# Editing a minibinder against a HicA toxin

The target is a HicA-family toxin from a Bifidobacteriaceae toxin-antitoxin system.

Target sequence: MQCLFTELINRHILICVKRKELEKKLNQLARSTNRQITWSEGGNHSKVCIGELATTVPRHNEINELTARSIIRYFERNLQA

Starting binder sequence: SDELEEELEALEDFVPKMAAATGDPIDEIINFLYSYIKSGGKIPKKATDKQKKWVKAFEAYLAKVKAKKKKQN

The predicted pose of the binder on its target:
């Protein structure tokens, strides 16, 4: 069990998600919670805000899956009605 | 193990908050703290002051999460 769990974590780190797919999921989450979503650009990272919550997103076309999941789950868990 | 899973879940919640608060690169934070957890809590000798601050903040967050779980039970 621990070996399988560790393997899944390693596979997630090696798997990338398109930035456009992350943006699509965040737009859907903002809509489903009836909140505004805004983006602002920095040097190496963008800032995304949904309602009162904010975080950063890498400015790469492909984003590590663990990073993308963390961003999505952060908003999912903290954008509560 | 259950502790590892809890620490990894806490990592996924913590990293976006730290990135927002500090403006630090989210992928650098998550990669470093993932290695920290995987190593069983070892901080590299060449770790920067910023990386040490990430560890300190993560440990405080983890302690807070564990305290909340005890109160819910």
């Amino acid at each position: 069990m621990q070996c399988l769990f560790t393997e899944l974590i390693n596979r997630h780190i090696l798997i990338c998600v398109k930035r456009k797919e992350l943006e699509k999921k965040l737009n859907q989450l903002a809509r489903s919670t009836n909140r505004q979503i805004t983006w602002s650009e920095g040097g190496n990272h963008s800032k995304v805000c949904i309602g009162e919550l904010a975080t950063t997103v890498p400015r790469h076309n492909e984003i590590n899956e663990l990073t993308a999941r963390s961003i999505i789950r952060y908003f999912e868990r903290n954008l509560q009605a | 193990s259950d502790e590892l899973e809890e620490e990894l879940e806490a990592l996924e919640d913590f990293v976006p908050k730290m990135a927002a608060a500090t403006g630090d690169p989210i992928d650098e934070i998550i990669n470093f703290l993932y290695s920290y957890i995987k190593s069983g809590g070892k901080i590299p000798k060449k770790a920067t002051d910023k990386q040490k601050k990430w560890v300190k903040a993560f440990e405080a967050y983890l302690a807070k999460v564990k305290a909340k779980k005890k109160k819910q039970n």

Every structure and binding outcome here is predicted rather than measured.

## Isoleucine 26 to valine, tyrosine 34 to asparagine

Q: In binder helix 2, Ile26 rests against target Pro58, Thr67 and Ile71, while Tyr34 has no consistent partner. What do smaller residues do here?

A: Predicted affinity falls, and the starting design remains the parent sequence. The candidate has no reliable placement, perhaps because valine underfills a hydrophobic patch, though neither edit is tested alone.

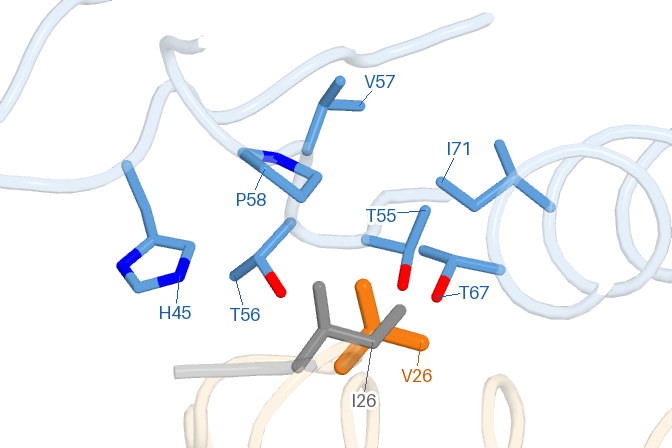
Isoleucine 26 to valine (old side chain gray, new orange), with target Pro58, Thr67 and Ile71 in blue. Dashes in these pictures mark polar contacts in a single prediction; the text counts only contacts that most of the models share.

## Alanine 20 to glycine, aspartate 24 to glutamate

Q: Binder Ala20, in helix 1, grazes target Ala54 and Thr55, and Asp24, in the following loop, grazes target Thr56. How does this candidate fare?

A: It comes out ahead in the prediction, and both edits carry forward. Binder Glu24 and Ile26 gain backbone hydrogen bonds to target Thr56. Removing a methyl group may let the loop approach that strand.

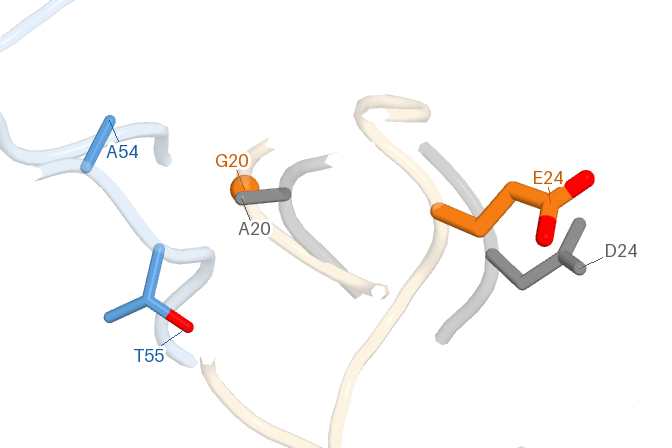
Alanine 20 to glycine and aspartate 24 to glutamate, with target Ala54 and Thr55.

## Proline 16 to arginine, glutamate 24 to leucine, aspartate 27 to glutamate

Q: Binder Pro16, in helix 1, touches target Ser70 and Tyr74 and makes a backbone hydrogen bond to Thr55. Binder Glu24 bonds to target Thr56, and Asp27 meets target Pro58. What follows from replacing all three?

A: Predicted affinity falls sharply, and the edits are dropped. No dependable arrangement emerges; arginine may be too bulky for proline's site.

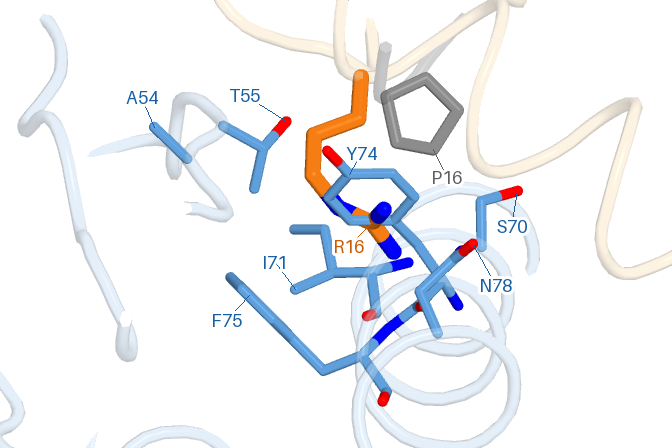
Proline 16 to arginine, overlaid on the parent's pose near target Thr55, Ser70 and Tyr74.

## Glutamate 12 to leucine, proline 25 to arginine, isoleucine 26 to methionine

Q: Binder Glu12, in helix 1, touches target Leu66 and forms salt bridges with Arg69 and Arg73. Binder Pro25 meets target His45, and Ile26 meets target Thr56 and Ile71. What happens?

A: The candidate is a far poorer predicted binder and is discarded. Its position is uncertain, possibly because losing rigid proline and branched isoleucine unsettles the turn into helix 2.

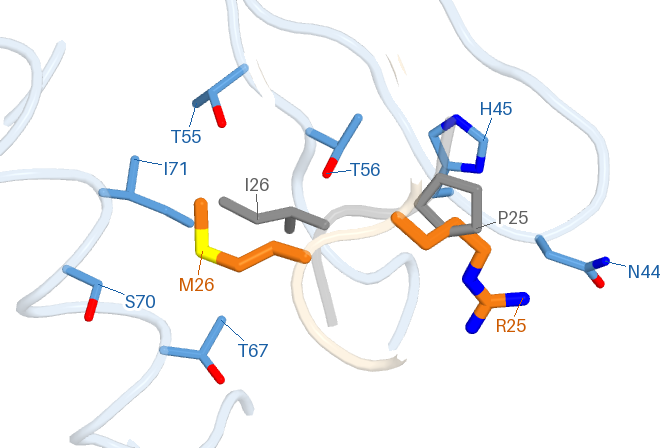
Isoleucine 26 to methionine and proline 25 to arginine, with target His45, Thr56 and Ile71.

## Proline 16 to glutamate, isoleucine 26 to valine

Q: Binder Pro16 and Ile26 bond to the target strand at Thr55 and Thr56 and lean on its helix at Ser70, Ile71 and Tyr74. How do the replacements compare?

A: They are predicted to destabilize the complex greatly and are not kept. No clear binding mode appears. Burying a charge while trimming hydrophobic contact is a plausible cause.

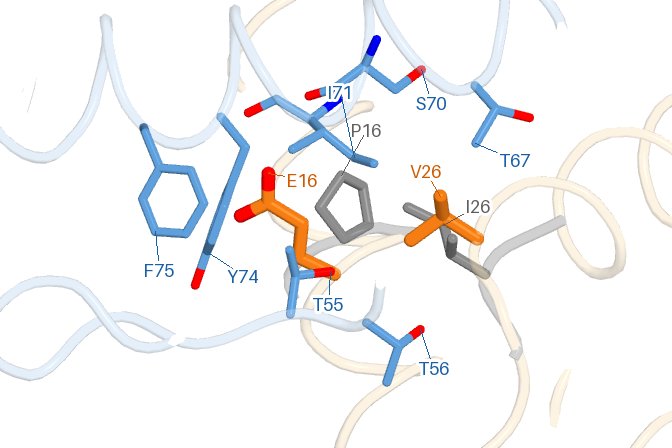
Proline 16 to glutamate and isoleucine 26 to valine, overlaid on the parent's pose near target Ile71 and Tyr74.

## Aspartate 13 to glutamate, glutamate 24 to aspartate, proline 25 to tyrosine

Q: Binder Asp13 forms a salt bridge with target Arg77, while loop residues Glu24 and Pro25 engage target Thr56 and His45. What is the effect?

A: Predicted affinity is about level, so the parent sequence stays. Binder Tyr25 reaches target Asn44 as well as His45, perhaps offsetting the salt bridge Glu13 loses. Binder Asp24 keeps the backbone bond, which therefore does not require glutamate.

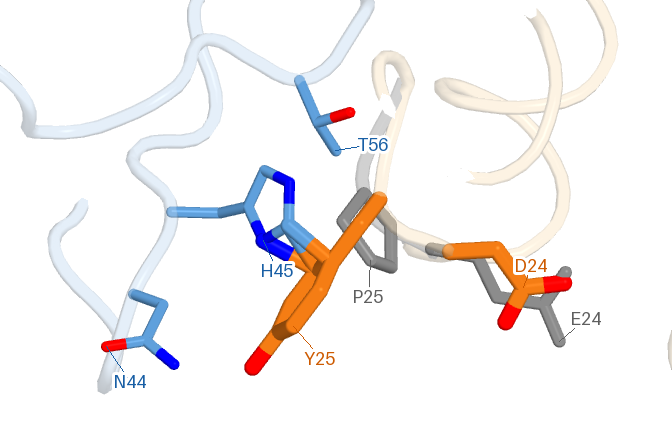
Proline 25 to tyrosine and glutamate 24 to aspartate, with target Asn44, His45 and Thr56.

## Glutamate 12 to leucine, asparagine 31 to methionine

Q: Binder Glu12 pairs with target Arg69 and Arg73, while Asn31, in helix 2, has no regular partner. What do hydrophobic replacements do?

A: They are predicted to stabilize the complex and join the parent sequence. Binder Leu12 lies against target Leu66, Ser70 and Arg73, with a backbone hydrogen bond to Ser70. Binder Met31 reaches target Ile13, and binder Asp13 now pairs with target Arg73. Added nonpolar contact probably outweighs the lost salt bridges.

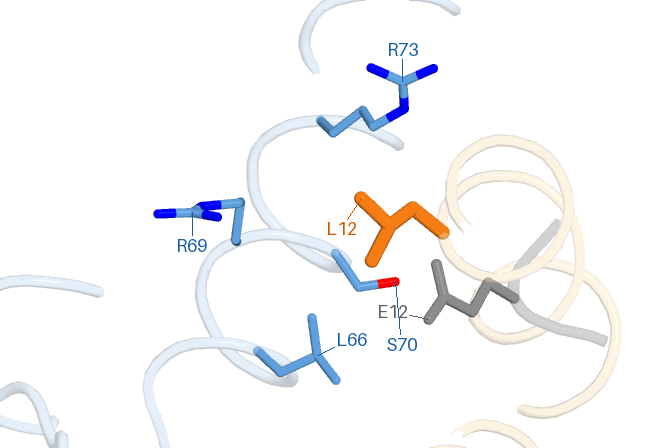
Glutamate 12 to leucine, with target Leu66, Arg69, Ser70 and Arg73.

## Leucine 12 to arginine, alanine 19 to proline

Q: In binder helix 1, Leu12 contacts target Leu66, Ser70 and Arg73, and Ala19 skims target Thr55 and Thr56. Where does this candidate land?

A: It comes out far behind in the prediction and is dropped. It finds no settled position: arginine may be repelled by the target's arginines, and proline may distort the helix.

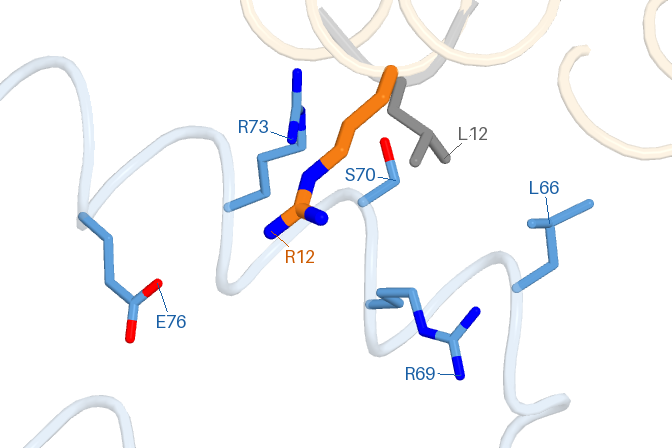
Leucine 12 to arginine, overlaid on the parent's pose near target Arg69 and Arg73.

## Proline 16 to glutamine, proline 25 to serine, isoleucine 26 to glutamine

Q: Binder Pro16, Pro25 and Ile26 sit against target Tyr74, His45 and Ile71, respectively. What if all three become polar?

A: The set is computed to be strongly unfavorable and is rejected. No trustworthy complex results, suggesting that this surface needs nonpolar partners.

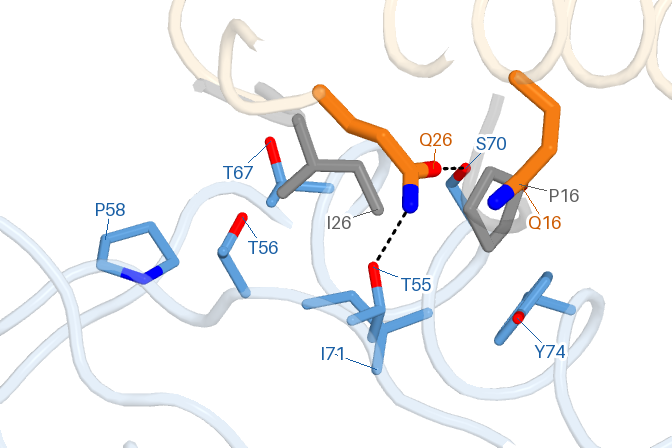
Isoleucine 26 to glutamine and proline 16 to glutamine, with target Ile71 and Tyr74.

## Aspartate 27 to asparagine, isoleucine 30 to methionine

Q: In binder helix 2, Asp27 hydrogen-bonds to target His45 and touches Pro58, while Ile30 covers target Leu66 and Thr67. What changes?

A: Predicted affinity hardly moves, and the parent sequence stands. The edited residues lose target His45 and Thr67, but binder Ile26 picks up target Pro58 and Thr67, which may compensate.

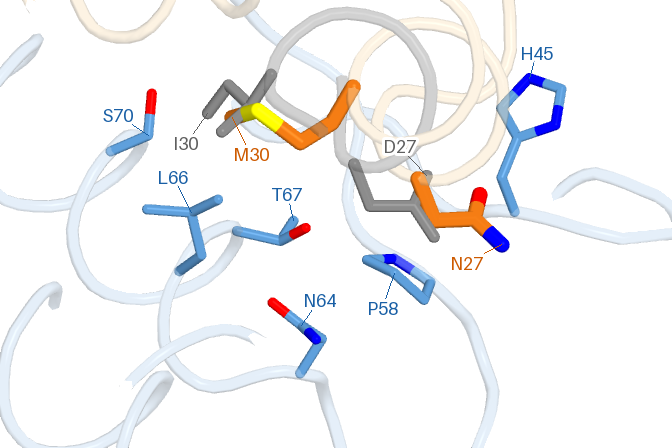
Isoleucine 30 to methionine and aspartate 27 to asparagine, with target His45, Pro58 and Leu66.

## Leucine 12 to glutamine, proline 25 to arginine, aspartate 27 to tyrosine

Q: Binder Leu12 lies on the target helix around Ser70, and binder Pro25 and Asp27 both contact target His45. How does this combination do?

A: It is a much poorer predicted binder and is set aside. Its docking is unresolved, perhaps through lost hydrophobic contact and crowding near target His45.

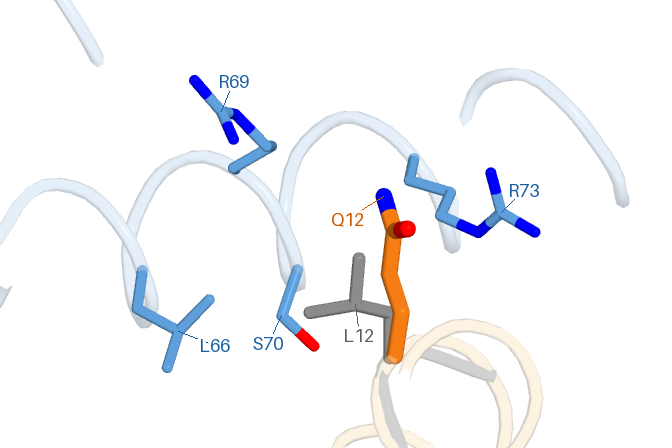
Leucine 12 to glutamine, overlaid on the parent's pose near target Leu66 and Ser70.

## Valine 15 to alanine, lysine 53 to arginine, lysine 56 to arginine

Q: Binder Val15, in helix 1, and Lys53 and Lys56, in helix 3, make no lasting target contact. What does editing them do?

A: Predicted affinity rises, and all three edits carry forward. Binder Ala15 brushes target Ser70, while the arginines remain unengaged. Binder Glu9 gains a salt bridge to target Arg73, and binder Tyr34 a hydrogen bond to target Asn10. The helices may seat better, but the edited residues' own contacts do not explain the gain.

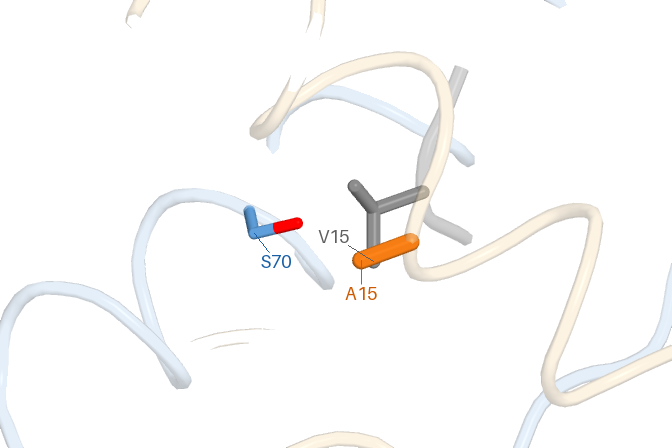
Valine 15 to alanine, with target Ser70.

## Lysine 17 to isoleucine, lysine 38 to arginine

Q: Binder Lys17, in helix 1, leans on target Tyr74, and Lys38, in helix 2, just reaches target Thr6 and Asn10. What results?

A: The edits are computed to be roughly neutral and are not adopted. Binder Ile17 still meets target Tyr74, suggesting either side chain's hydrocarbon can serve, and Arg38 loses only marginal contacts.

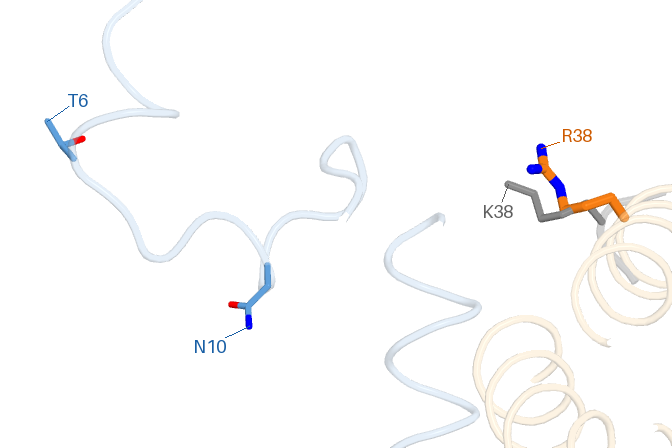
Lysine 38 to arginine, with target Thr6 and Asn10.

## Aspartate 2 to proline, proline 16 to isoleucine, glycine 20 to leucine

Q: Along binder helix 1, Asp2 grazes target Gln2, Pro16 engages target Thr55, Ser70 and Tyr74, and Gly20 skims the target strand. How does this candidate compare?

A: Predicted affinity falls steeply, leaving the parent sequence in place. Binder Ile16 and Leu20 both meet target Thr55 and Tyr74, but the binder shifts and its positions 16 and 24 lose their backbone bonds. Extra bulk probably displaces it.

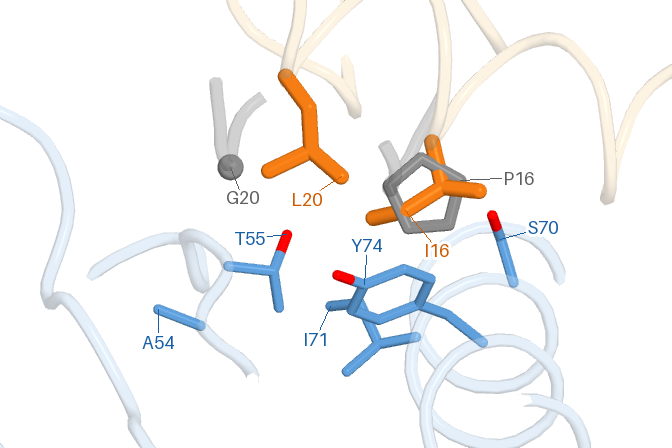
Proline 16 to isoleucine and glycine 20 to leucine, with target Thr55 and Tyr74.

## Glycine 20 to glutamate, aspartate 49 to proline

Q: Binder Gly20 lightly contacts target Lys47, Ala54 and Thr55, while Asp49, in helix 3, has no stable partner. What do these edits bring?

A: They are computed to be unfavorable and are dropped. Binder Glu20 presses on target Ala54 and Thr55, and both backbone bonds to Thr56 vanish, as though the side chain props the loop away.

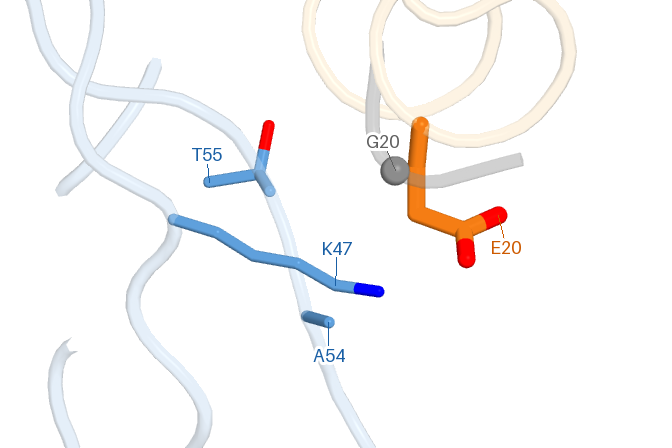
Glycine 20 to glutamate, with target Lys47, Ala54 and Thr55.

## Glutamate 7 to lysine, glycine 20 to leucine, isoleucine 30 to valine

Q: Binder Glu7, in helix 1, lacks a regular partner, Gly20 skims the target strand, and Ile30 meets target Leu66 and Thr67. What is the outcome?

A: The candidate comes out behind in the prediction and is not kept. Binder Val30 retains both contacts and Leu20 rests on target Lys47, Ala54 and Thr55, but the binder moves and its Glu24 loses the backbone bond. Bulk at position 20 again seems the likely cause.

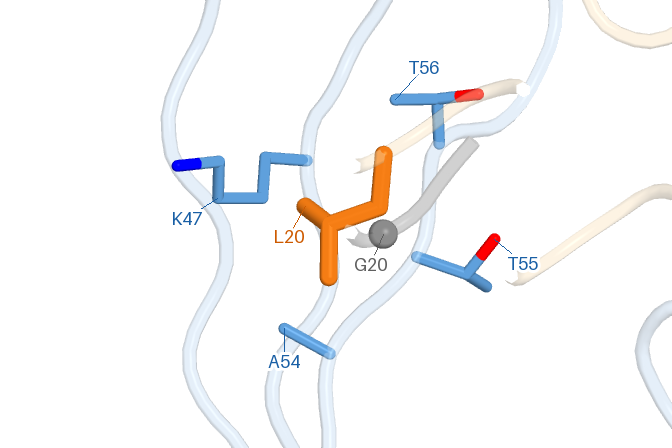
Glycine 20 to leucine, with target Lys47, Ala54, Thr55 and Thr56.

## What this target wants from a binder

The best design, a far better predicted binder than the start, carries Leu12, Ala15, Gly20, Glu24, Met31, Arg53 and Arg56. These arrive in groups, so none earns individual credit.

Final sequence: SDELEEELEALLDFAPKMAGATGEPIDEIIMFLYSYIKSGGKIPKKATDKQKRWVRAFEAYLAKVKAKKKKQN

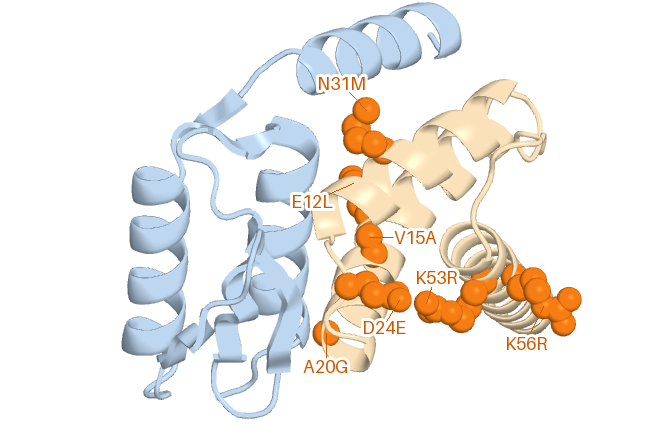
The final complex, with the target pale blue, the binder pale orange and side chains that differ from the start as orange spheres.

The predictions favor nonpolar binder residues, Leu12, Pro16, Ile26 and Ile30, against the target helix from Leu66 to Tyr74. Binder Met31 and Tyr34 extend that surface to target Ile13, while acidic Glu9 and Asp13 complement target Arg73 and Arg77. Glycine at binder position 20 appears to leave room for backbone bonds from positions 24 and 26 to target Thr56, with binder Pro25 and Asp27 covering target His45.

Binder positions 17, 24, 25, 27 and 30 tolerate some substitutions. The predictions disfavor candidates that replace Pro16 or Ile26, put arginine or glutamine at position 12, or add bulk at position 20.